The binder in this chapter covers a patch of helical surface on the N-terminal domain of a bacterial type I restriction enzyme R protein. The patch has a greasy centre with positive charge along one side and small polar residues along the other. All structures and outcomes here are computed; none has been measured in the laboratory.

The target sequence is: MNSVEEKLIDFITGQKVVDTTDERVRQVIERFLIKEKGYLKDDIEIDRGFDIVIDEKINRAKVDLVISVDAVRNLFLNGVEGKRFMLIKCSRGSLSSWEREVLSCARIFDIYTIPFAVITDGKDAEILDSVTGKVIGHGLGEIPSRHDAVEAIKRIEFKGLSEDKREKEKRVFLAFESIKSEECGFHTL

The binder is a 66-residue minibinder of three helices, and its starting sequence is: SVIEELAPLLAELLRSGEEERREILRQLLQILVKAIDDNDDDDDDDDDDTDVFYDYYRLLQRLINR

Structure prediction before any mutation:
């Protein structure tokens, strides 16, 4: 049954979201992060948009989840300051087919490389080291807990890529993003 | 070789449904990007690698859309 008017309620924001398979994965992971991994709702940015500028052209993309730790509340109630240490792509399908795109995303999202990139379908996960590009873990259980993250950031040097390497990563990311659009779609051959 | 890795994926792409095609296309693009990534160690003309990458991507799109 397709419920055209049926909506999910986002576990963290409480807002209505469209009921899609990818959105259901995101809801599973949001609950898992809070209930099993010790994160706080304020640690997590949901459906976060960002701009990619190449040759003065602005491209826009979104990331399912971005997790920060050591957040310091702004005394003026305008925001929370912290270090983004992990981003998560939530999608059904083959995890390995997303590896290079999510790696480029982690390298261009902020001014420094976000150290961990995760791909998950809600049942399984791959955890990547964004600096080396290597898969360093498999399974939801290997997603870093909040305790693990707080300890790890003490040892991490948050560095950005050189301008040239950053430009390459932007072009790689946008090449993968173009696959998602229906304009990139297949016609009968 | 890259060609040997691409050929079976291209054959599968022609038979696949729309969602499977997106997954295969991502795998094909990952193979192409890996070839570029492996050349970064030489520290030769990285700007030229970007143009070659875009040309490969355009070629792949033409093959899929024929």
């Amino acid at each position: 049954m397709n419920s055209v008017e049926e909506k999910l309620i986002d576990f963290i924001t409480g807002q209505k979201v469209v009921d899609t398979t990818d959105e259901r994965v995101r809801q599973v992971i949001e609950r898992f992060l809070i209930k099993e991994k010790g994160y706080l709702k304020d640690d997590i940015e949901i459906d976060r948009g960002f701009d990619i500028v190449i040759d003065e052209k602005i491209n826009r993309a979104k990331v399912d989840l971005v997790i920060s730790v050591d957040a310091v509340r702004n005394l003026f109630l305008n925001g929370v300051e912290g270090k983004r240490f992990m981003l998560i792509k939530c999608s059904r399908g083959s995890l390995s087919s997303w590896e290079r795109e999510v790696l480029s995303c982690a390298r261009i999202f902020d001014i420094y490389t976000i150290p961990f990139a995760v791909i998950t379908d809600g049942k399984d996960a791959e955890i990547l080291d964004s600096v080396t590009g290597k898969v360093i873990g498999h399974g939801l259980g290997e997603i870093p807990s909040r305790h693990d993250a707080v300890e790890a950031i003490k040892r991490i040097e948050f560095k950005g890529l050189s301008e040239d390497k950053r430009e390459k990563e932007k072009r790689v990311f946008l090449a993968f993003e173009s696959i998602k659009s229906e304009e990139c779609g297949f016609h009968t051959l | 070789s890259v060609i040997e890795e691409l050929a079976p994926l291209l054959a599968e792409l022609l038979r696949s449904g729309e969602e499977e095609r997106r997954e295969i296309l991502r795998q094909l693009l990952q193979i192409l990007v890996k070839a570029i990534d492996d050349n970064d160690d030489d520290d030769d003309d990285d700007d030229d690698d970007t143009d070659v990458f875009y040309d490969y991507y355009r070629l792949l799109q033409r093959l899929i859309n024929r």

On the target, two stretches of helix form most of the patch. One runs from Ser96 to Arg100. The other carries Lys168, Arg171, Val172, Ala175, Phe176, Ser178 and Ile179, with Ser94, Lys180 and Ser181 in nearby loops. The binder meets this surface mainly with its second helix. There, Leu29 lies against target Ala175 and Phe176, and the side chain of Gln30 hydrogen-bonds to the backbone of target Ser96, Glu99 and Arg100. Binder Arg26 reaches target Ser97, Trp98, Phe176 and Ile179, while Asp37 and Asp40 form salt bridges with the target's basic residues. The third helix adds Thr50, Phe53 and Tyr57. In what follows, each mutant is compared with the working design, the best version so far.

The first mutant is p.Glu18Ala/p.Leu28Met/p.Tyr54Trp/p.Gln61Val, and it is predicted to strengthen binding. Three of the four positions, 18 and 28 on helix 2 and 61 on helix 3, have no steady target contact before or after. Position 54, on helix 3, does change: Tyr54 touches nothing steadily, whereas Trp54 lies against target Arg171 and Ala175. A larger aromatic surface probably suits this spot, though the four swaps are not separated. All four enter the working design.

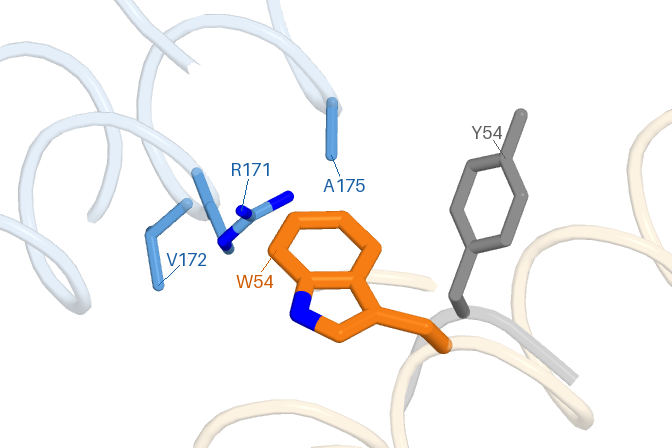
Close-up of p.Tyr54Trp, with the old side chain in gray, the new one in orange and target residues Arg171, Val172 and Ala175 in blue. Each close-up shows one of several predicted models, with close polar atoms joined by dashes; a bond that most other predictions lack is treated as absent in the text.

Next comes p.Leu29Val/p.Asp55Ser, which is predicted to weaken binding. In the working design, Leu29 sits mid-helix 2 against target Ala175, Phe176 and Ile179; Val29 keeps the last two and loses Ala175. Binder Arg26 also loses its contact with Ile179. Position 55, on helix 3, has no steady target contact with either residue. Valine is smaller than leucine, so it may fill the greasy patch less well. The working design keeps Leu29 and Asp55.

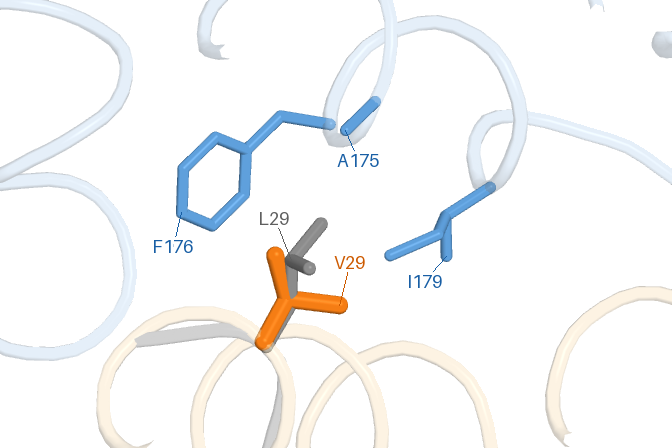
Close-up of p.Leu29Val beside target residues Ala175, Phe176 and Ile179.

The mutant p.Leu29Val/p.Asp40Glu tries the same valine with a different partner, and it is predicted to weaken binding greatly. Here Val29 still touches all three of leucine's target neighbours, and Glu40, near the end of helix 2, keeps the salt bridge that Asp40 makes with target Lys168. The losses lie elsewhere: binder Glu23 gives up its contact with target Gly93 and its hydrogen bond to the backbone of Ser94, and Arg26 gives up its hydrogen bond to Ser97. The contacts do not show which swap causes this. Neither is carried forward.

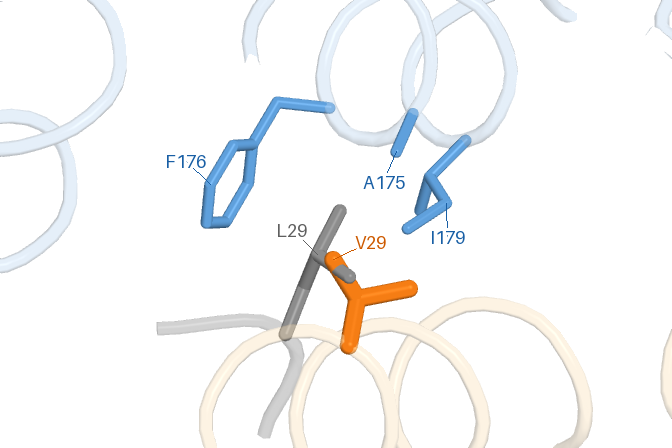
Close-up of p.Leu29Val, from the mutant that also carries p.Asp40Glu, with target residues Ala175, Phe176 and Ile179.

In p.Leu14Phe/p.Glu23Ile/p.Leu29Trp/p.Gln30Met, four positions change together, and the mutant is predicted to weaken binding greatly. Before the swaps, Leu14 on helix 1 touches target Leu189, Glu23 holds the backbone of Ser94, Leu29 covers the greasy patch, and Gln30 makes its three backbone hydrogen bonds. Afterwards the model cannot place the binder with confidence, so no new contacts can be read. Both Ile23 and Met30 replace hydrogen-bonding side chains with greasy ones, which may contribute, but no single swap can be blamed. The working design stands.

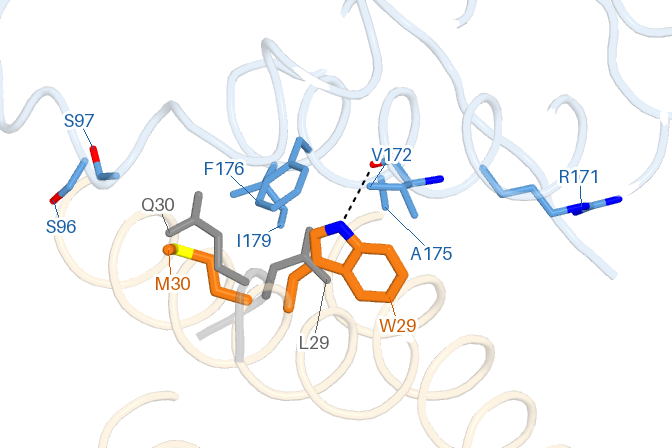
Close-up of p.Leu29Trp and p.Gln30Met, with target residues Ser96, Ser97, Arg171, Val172, Ala175, Phe176 and Ile179.

Another mutant, p.Leu29His/p.Ile64Val, is also predicted to weaken binding greatly. Leu29 again starts against Ala175, Phe176 and Ile179 of the target, while Ile64, near the end of helix 3, touches target Phe186. With both swaps in place, the binder has no reliable modelled position. Histidine is more polar than leucine and probably sits poorly in a greasy patch, although the effect of Val64 is not isolated. Both original residues stay.

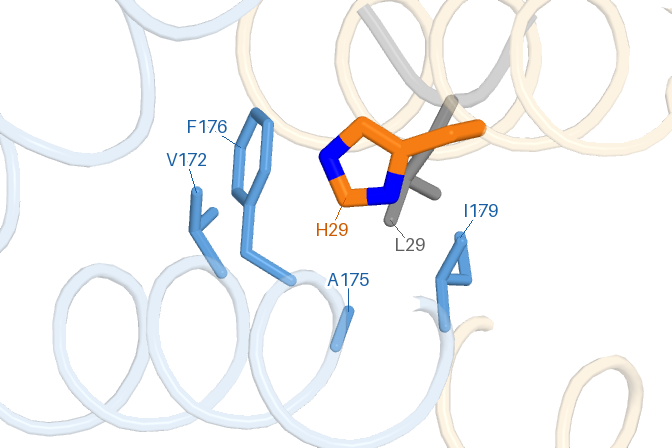
Close-up of p.Leu29His, with target residues Val172, Ala175, Phe176 and Ile179.

The mutant p.Leu13Phe/p.Gln30Asn pairs a helix 1 swap with one at the centre of helix 2, and it is predicted to weaken binding. Leu13 touches target Phe186, and Phe13 has no steady contact. Gln30 loses more: its hydrogen bonds to the backbone of Ser96, Glu99 and Arg100 give way to a single one, from Asn30 to the backbone of Ser97, and only Phe176 remains as a packing partner. Asparagine's shorter side chain plausibly reaches fewer of these groups. Neither swap is kept.

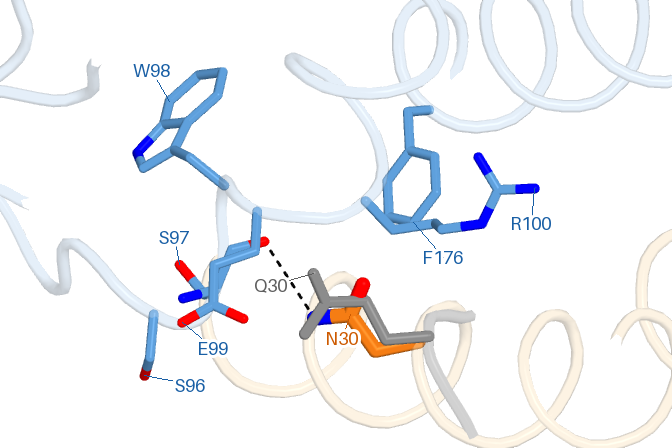
Close-up of p.Gln30Asn, with target residues Ser96, Ser97, Trp98, Glu99, Arg100 and Phe176.

Phe13 returns in p.Leu13Phe/p.Tyr57Ile, which is predicted to strengthen binding. As before, Phe13 gives up the contact with target Phe186. Tyr57, on helix 3, starts with hydrogen bonds to target Ser178 and to the backbone of Ala175; Ile57 makes neither and only grazes Ala175. Binder Trp54 also loses Ala175, while Glu23 gains a hydrogen bond to Ser94. On balance contacts are lost, so they do not explain the gain. Both swaps join the working design.

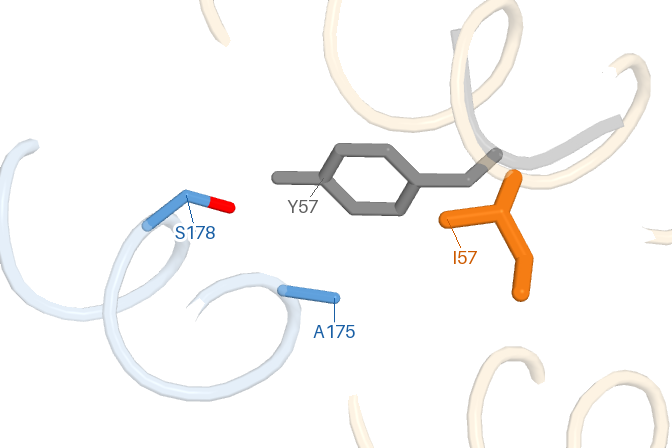
Close-up of p.Tyr57Ile, with target residues Ala175 and Ser178.

With p.Leu10Tyr/p.Asp49Leu, the changes fall on helix 1 and at the start of helix 3, and the mutant is predicted to strengthen binding. Neither position has a steady target contact before or after. The only listed difference at the interface is a loss, of the contact between binder Arg22 and target Ile179. The contacts therefore leave the improvement unexplained. Tyr10 and Leu49 are carried forward.

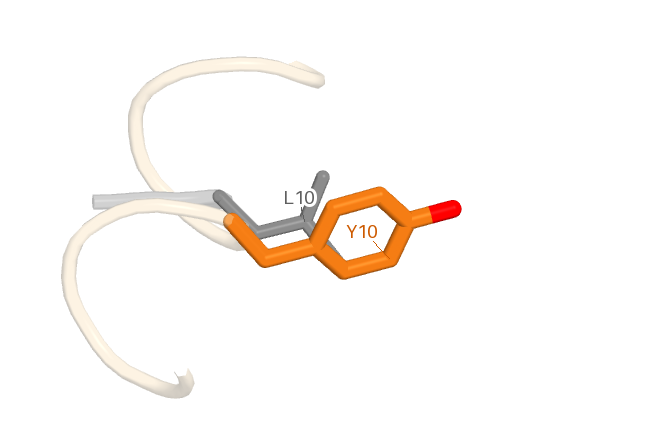
Close-up of p.Leu10Tyr, where no target residue is near enough to be drawn.

The mutant p.Arg22Trp/p.Glu23Gln alters two neighbours early in helix 2, and it is predicted to weaken binding greatly. Arg22 makes only slight contact with target Ile179, Lys180 and Ser181, whereas Trp22 lies firmly against Ile179. Glu23 rests on target Ser94, and Gln23 has only faint contacts there. The whole binder also shifts: Arg26 gains a salt bridge with target Glu101 but loses its contact with Phe176. A bulky tryptophan may push the helix out of place, though Gln23 could share the blame. The working design is unchanged.

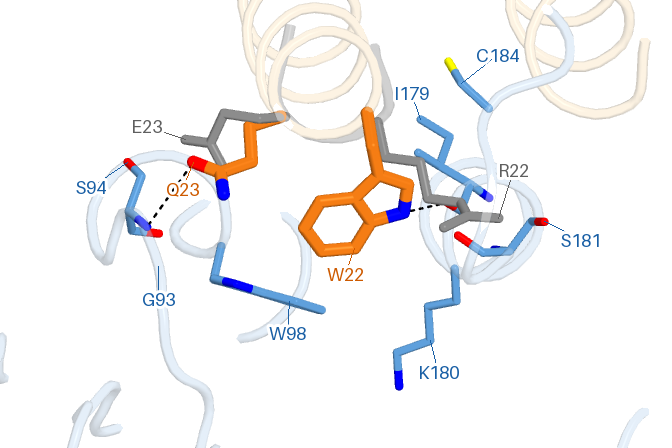
Close-up of p.Arg22Trp and p.Glu23Gln, with target residues Gly93, Ser94, Trp98, Ile179, Lys180, Ser181 and Cys184.

Two helix 2 positions change in p.Leu25Ala/p.Gln30Phe, which is predicted to leave binding about the same. Leu25 covers target Ile179, and Ala25 barely reaches it. Phe30 loses all of glutamine's hydrogen bonds and keeps only a light touch on Phe176. Arg26 also lets go of Ser97 and Trp98, while Leu29 regains Ala175 and Val33 gains Phe176. The new greasy contacts may offset the lost polar ones. Without a clear gain, neither swap is adopted.

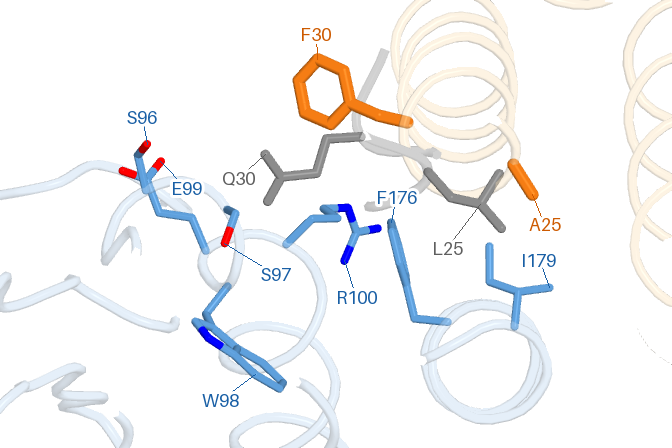
Close-up of p.Leu25Ala and p.Gln30Phe, with target residues Ser96, Ser97, Trp98, Glu99, Arg100, Phe176 and Ile179.

Ala25 appears again in p.Leu25Ala/p.Asp40Glu/p.Asp55Ser, which is predicted to strengthen binding. Its contact with target Ile179 is again slight, but Leu29 regains Ala175. Glu40 keeps the salt bridge with target Lys168 and now also lies along that side chain. Ser55, like Asp55, has no steady target contact. Glutamate preserves the negative charge that lysine favours, which probably explains why position 40 accepts it; the source of the gain itself is not isolated. All three swaps enter the working design.

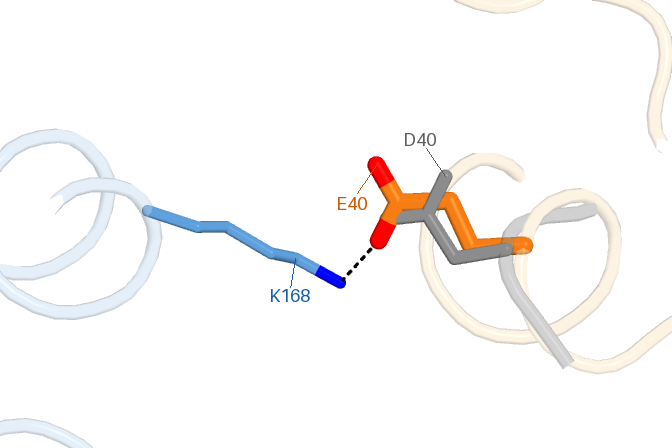
Close-up of p.Asp40Glu beside target residue Lys168.

The mutant p.Glu19Asp/p.Leu29Val is predicted to weaken binding. Position 19, early in helix 2, has no steady target contact with either acid. At position 29, leucine's contacts with target Ala175 and Phe176 shrink to Phe176 alone, and Arg26 no longer rests on Ser97. Valine's smaller side chain again offers a likely reason, with the small change at position 19 not ruled out. Glu19 and Leu29 remain.

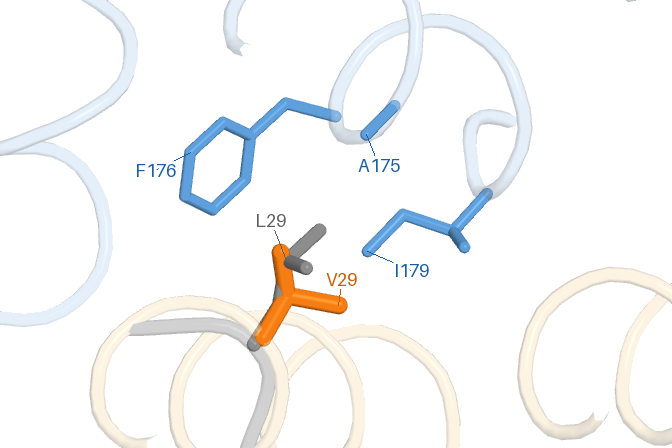
Close-up of p.Leu29Val, from the mutant that also carries p.Glu19Asp, with target residues Ala175, Phe176 and Ile179.

In p.Leu29Val/p.Gln30Asn, adjacent residues change, and binding is predicted to stay about the same. Val29 trades target Ala175 for Ile179 and keeps Phe176. Asn30 again replaces three backbone hydrogen bonds with one, to Ser97. Arg26 loses Ser97 and Ile179 as packing partners, but Arg22 gains Lys180 and Ala25 gains Ile179. These small gains may compensate for the losses. The working design keeps Leu29 and Gln30.

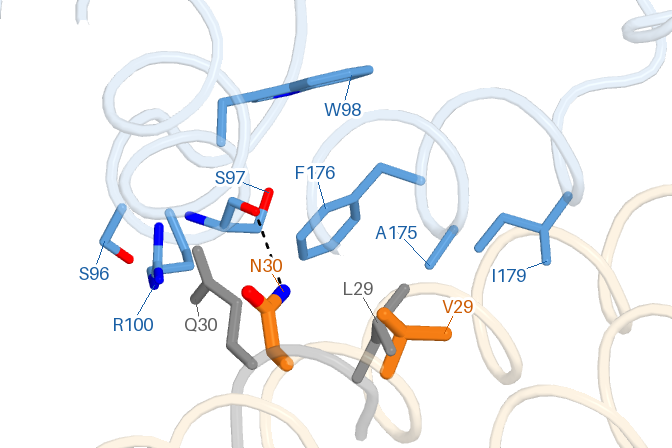
Close-up of p.Leu29Val and p.Gln30Asn, with target residues Ser96, Ser97, Trp98, Arg100, Ala175, Phe176 and Ile179.

The mutant p.Arg26Val/p.Glu40Asp is likewise predicted to make little difference to binding. Arg26 hydrogen-bonds to target Ser97 and lies against Ser97, Trp98 and Ile179; Val26 keeps only the packing on Ser97 and Trp98. Asp40 retains both the salt bridge and the packing with Lys168, as expected when the charge is unchanged. Gln30 loses its bonds to the backbone of Glu99 and Arg100, while Ala25 and Leu60 pick up Ile179. Neither swap is taken up.

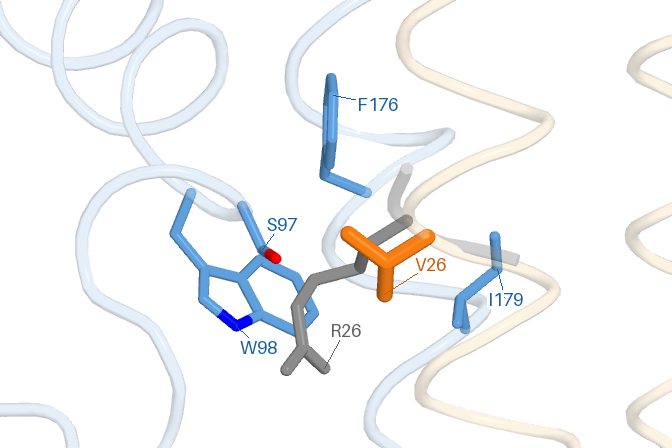
Close-up of p.Arg26Val, with target residues Ser97, Trp98, Phe176 and Ile179.

The mutant p.Gln27Glu/p.Leu29Val is predicted to weaken binding. Gln27, on helix 2, only brushes target Ser97, and Glu27 rests on it more fully. Val29 loses Ala175 but touches Phe176 and Ile179. Meanwhile Arg26 loses both its hydrogen bond to Ser97 and its packing there. The smaller valine may again be part of the cause, but the pair is not separated. Both swaps are set aside.

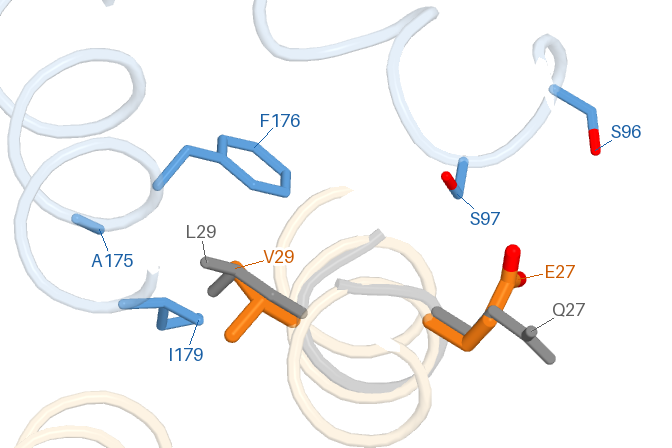
Close-up of p.Gln27Glu and p.Leu29Val, with target residues Ser96, Ser97, Ala175, Phe176 and Ile179.

The best design is therefore the one completed by p.Leu25Ala/p.Asp40Glu/p.Asp55Ser, and it is predicted to bind far better than the starting sequence. Its sequence is: SVIEELAPLYAEFLRSGAEERREIARQMLQILVKAIDDNEDDDDDDDDLTDVFWSYIRLLVRLINR

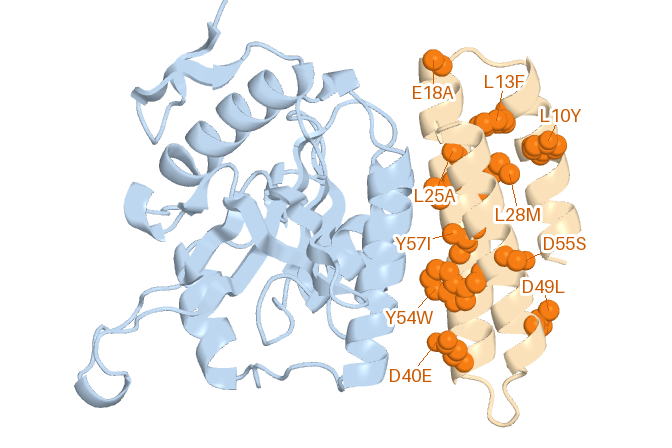
The whole final complex, with the target in pale blue, the binder in pale orange and the side chains that differ from the start as orange spheres.

In this design, helix 2 still carries most of the modelled interface, and helix 3 supports it through Trp54, Val61, Ile64 and Asn65.

The predictions favor a medium-sized greasy side chain at position 29, facing target Ala175 and Phe176. Leucine is the best found: valine accompanies weaker predicted binding in four mutants and no change in a fifth, while tryptophan and histidine appear only in mutants that fare much worse. At position 30, glutamine suits the exposed backbone of the 96 to 100 helix. Asparagine and phenylalanine never bring a gain, yet each appears once without a loss, so glutamine is preferred rather than essential. Acids at positions 37 and 40 match the positive charge of Arg100 and Lys168. Either acid serves at 40, whereas 37 is never varied.

Position 54 appears to welcome a broad aromatic beside Arg171, though tryptophan arrives with three other swaps. Glu23 is best left alone, since both mutants that replace it do much worse, always in company. Arg26 makes many contacts, but valine there costs little when paired with Asp40. Alanine is acceptable at 25, and the hydrogen bonds of Tyr57 can be given up. What the predictions advise against is a bulky or polar residue at 29, a tryptophan at 22 alongside a changed 23, and judging a swap by its number of contacts alone, since some of the gains come without any new contact to account for them.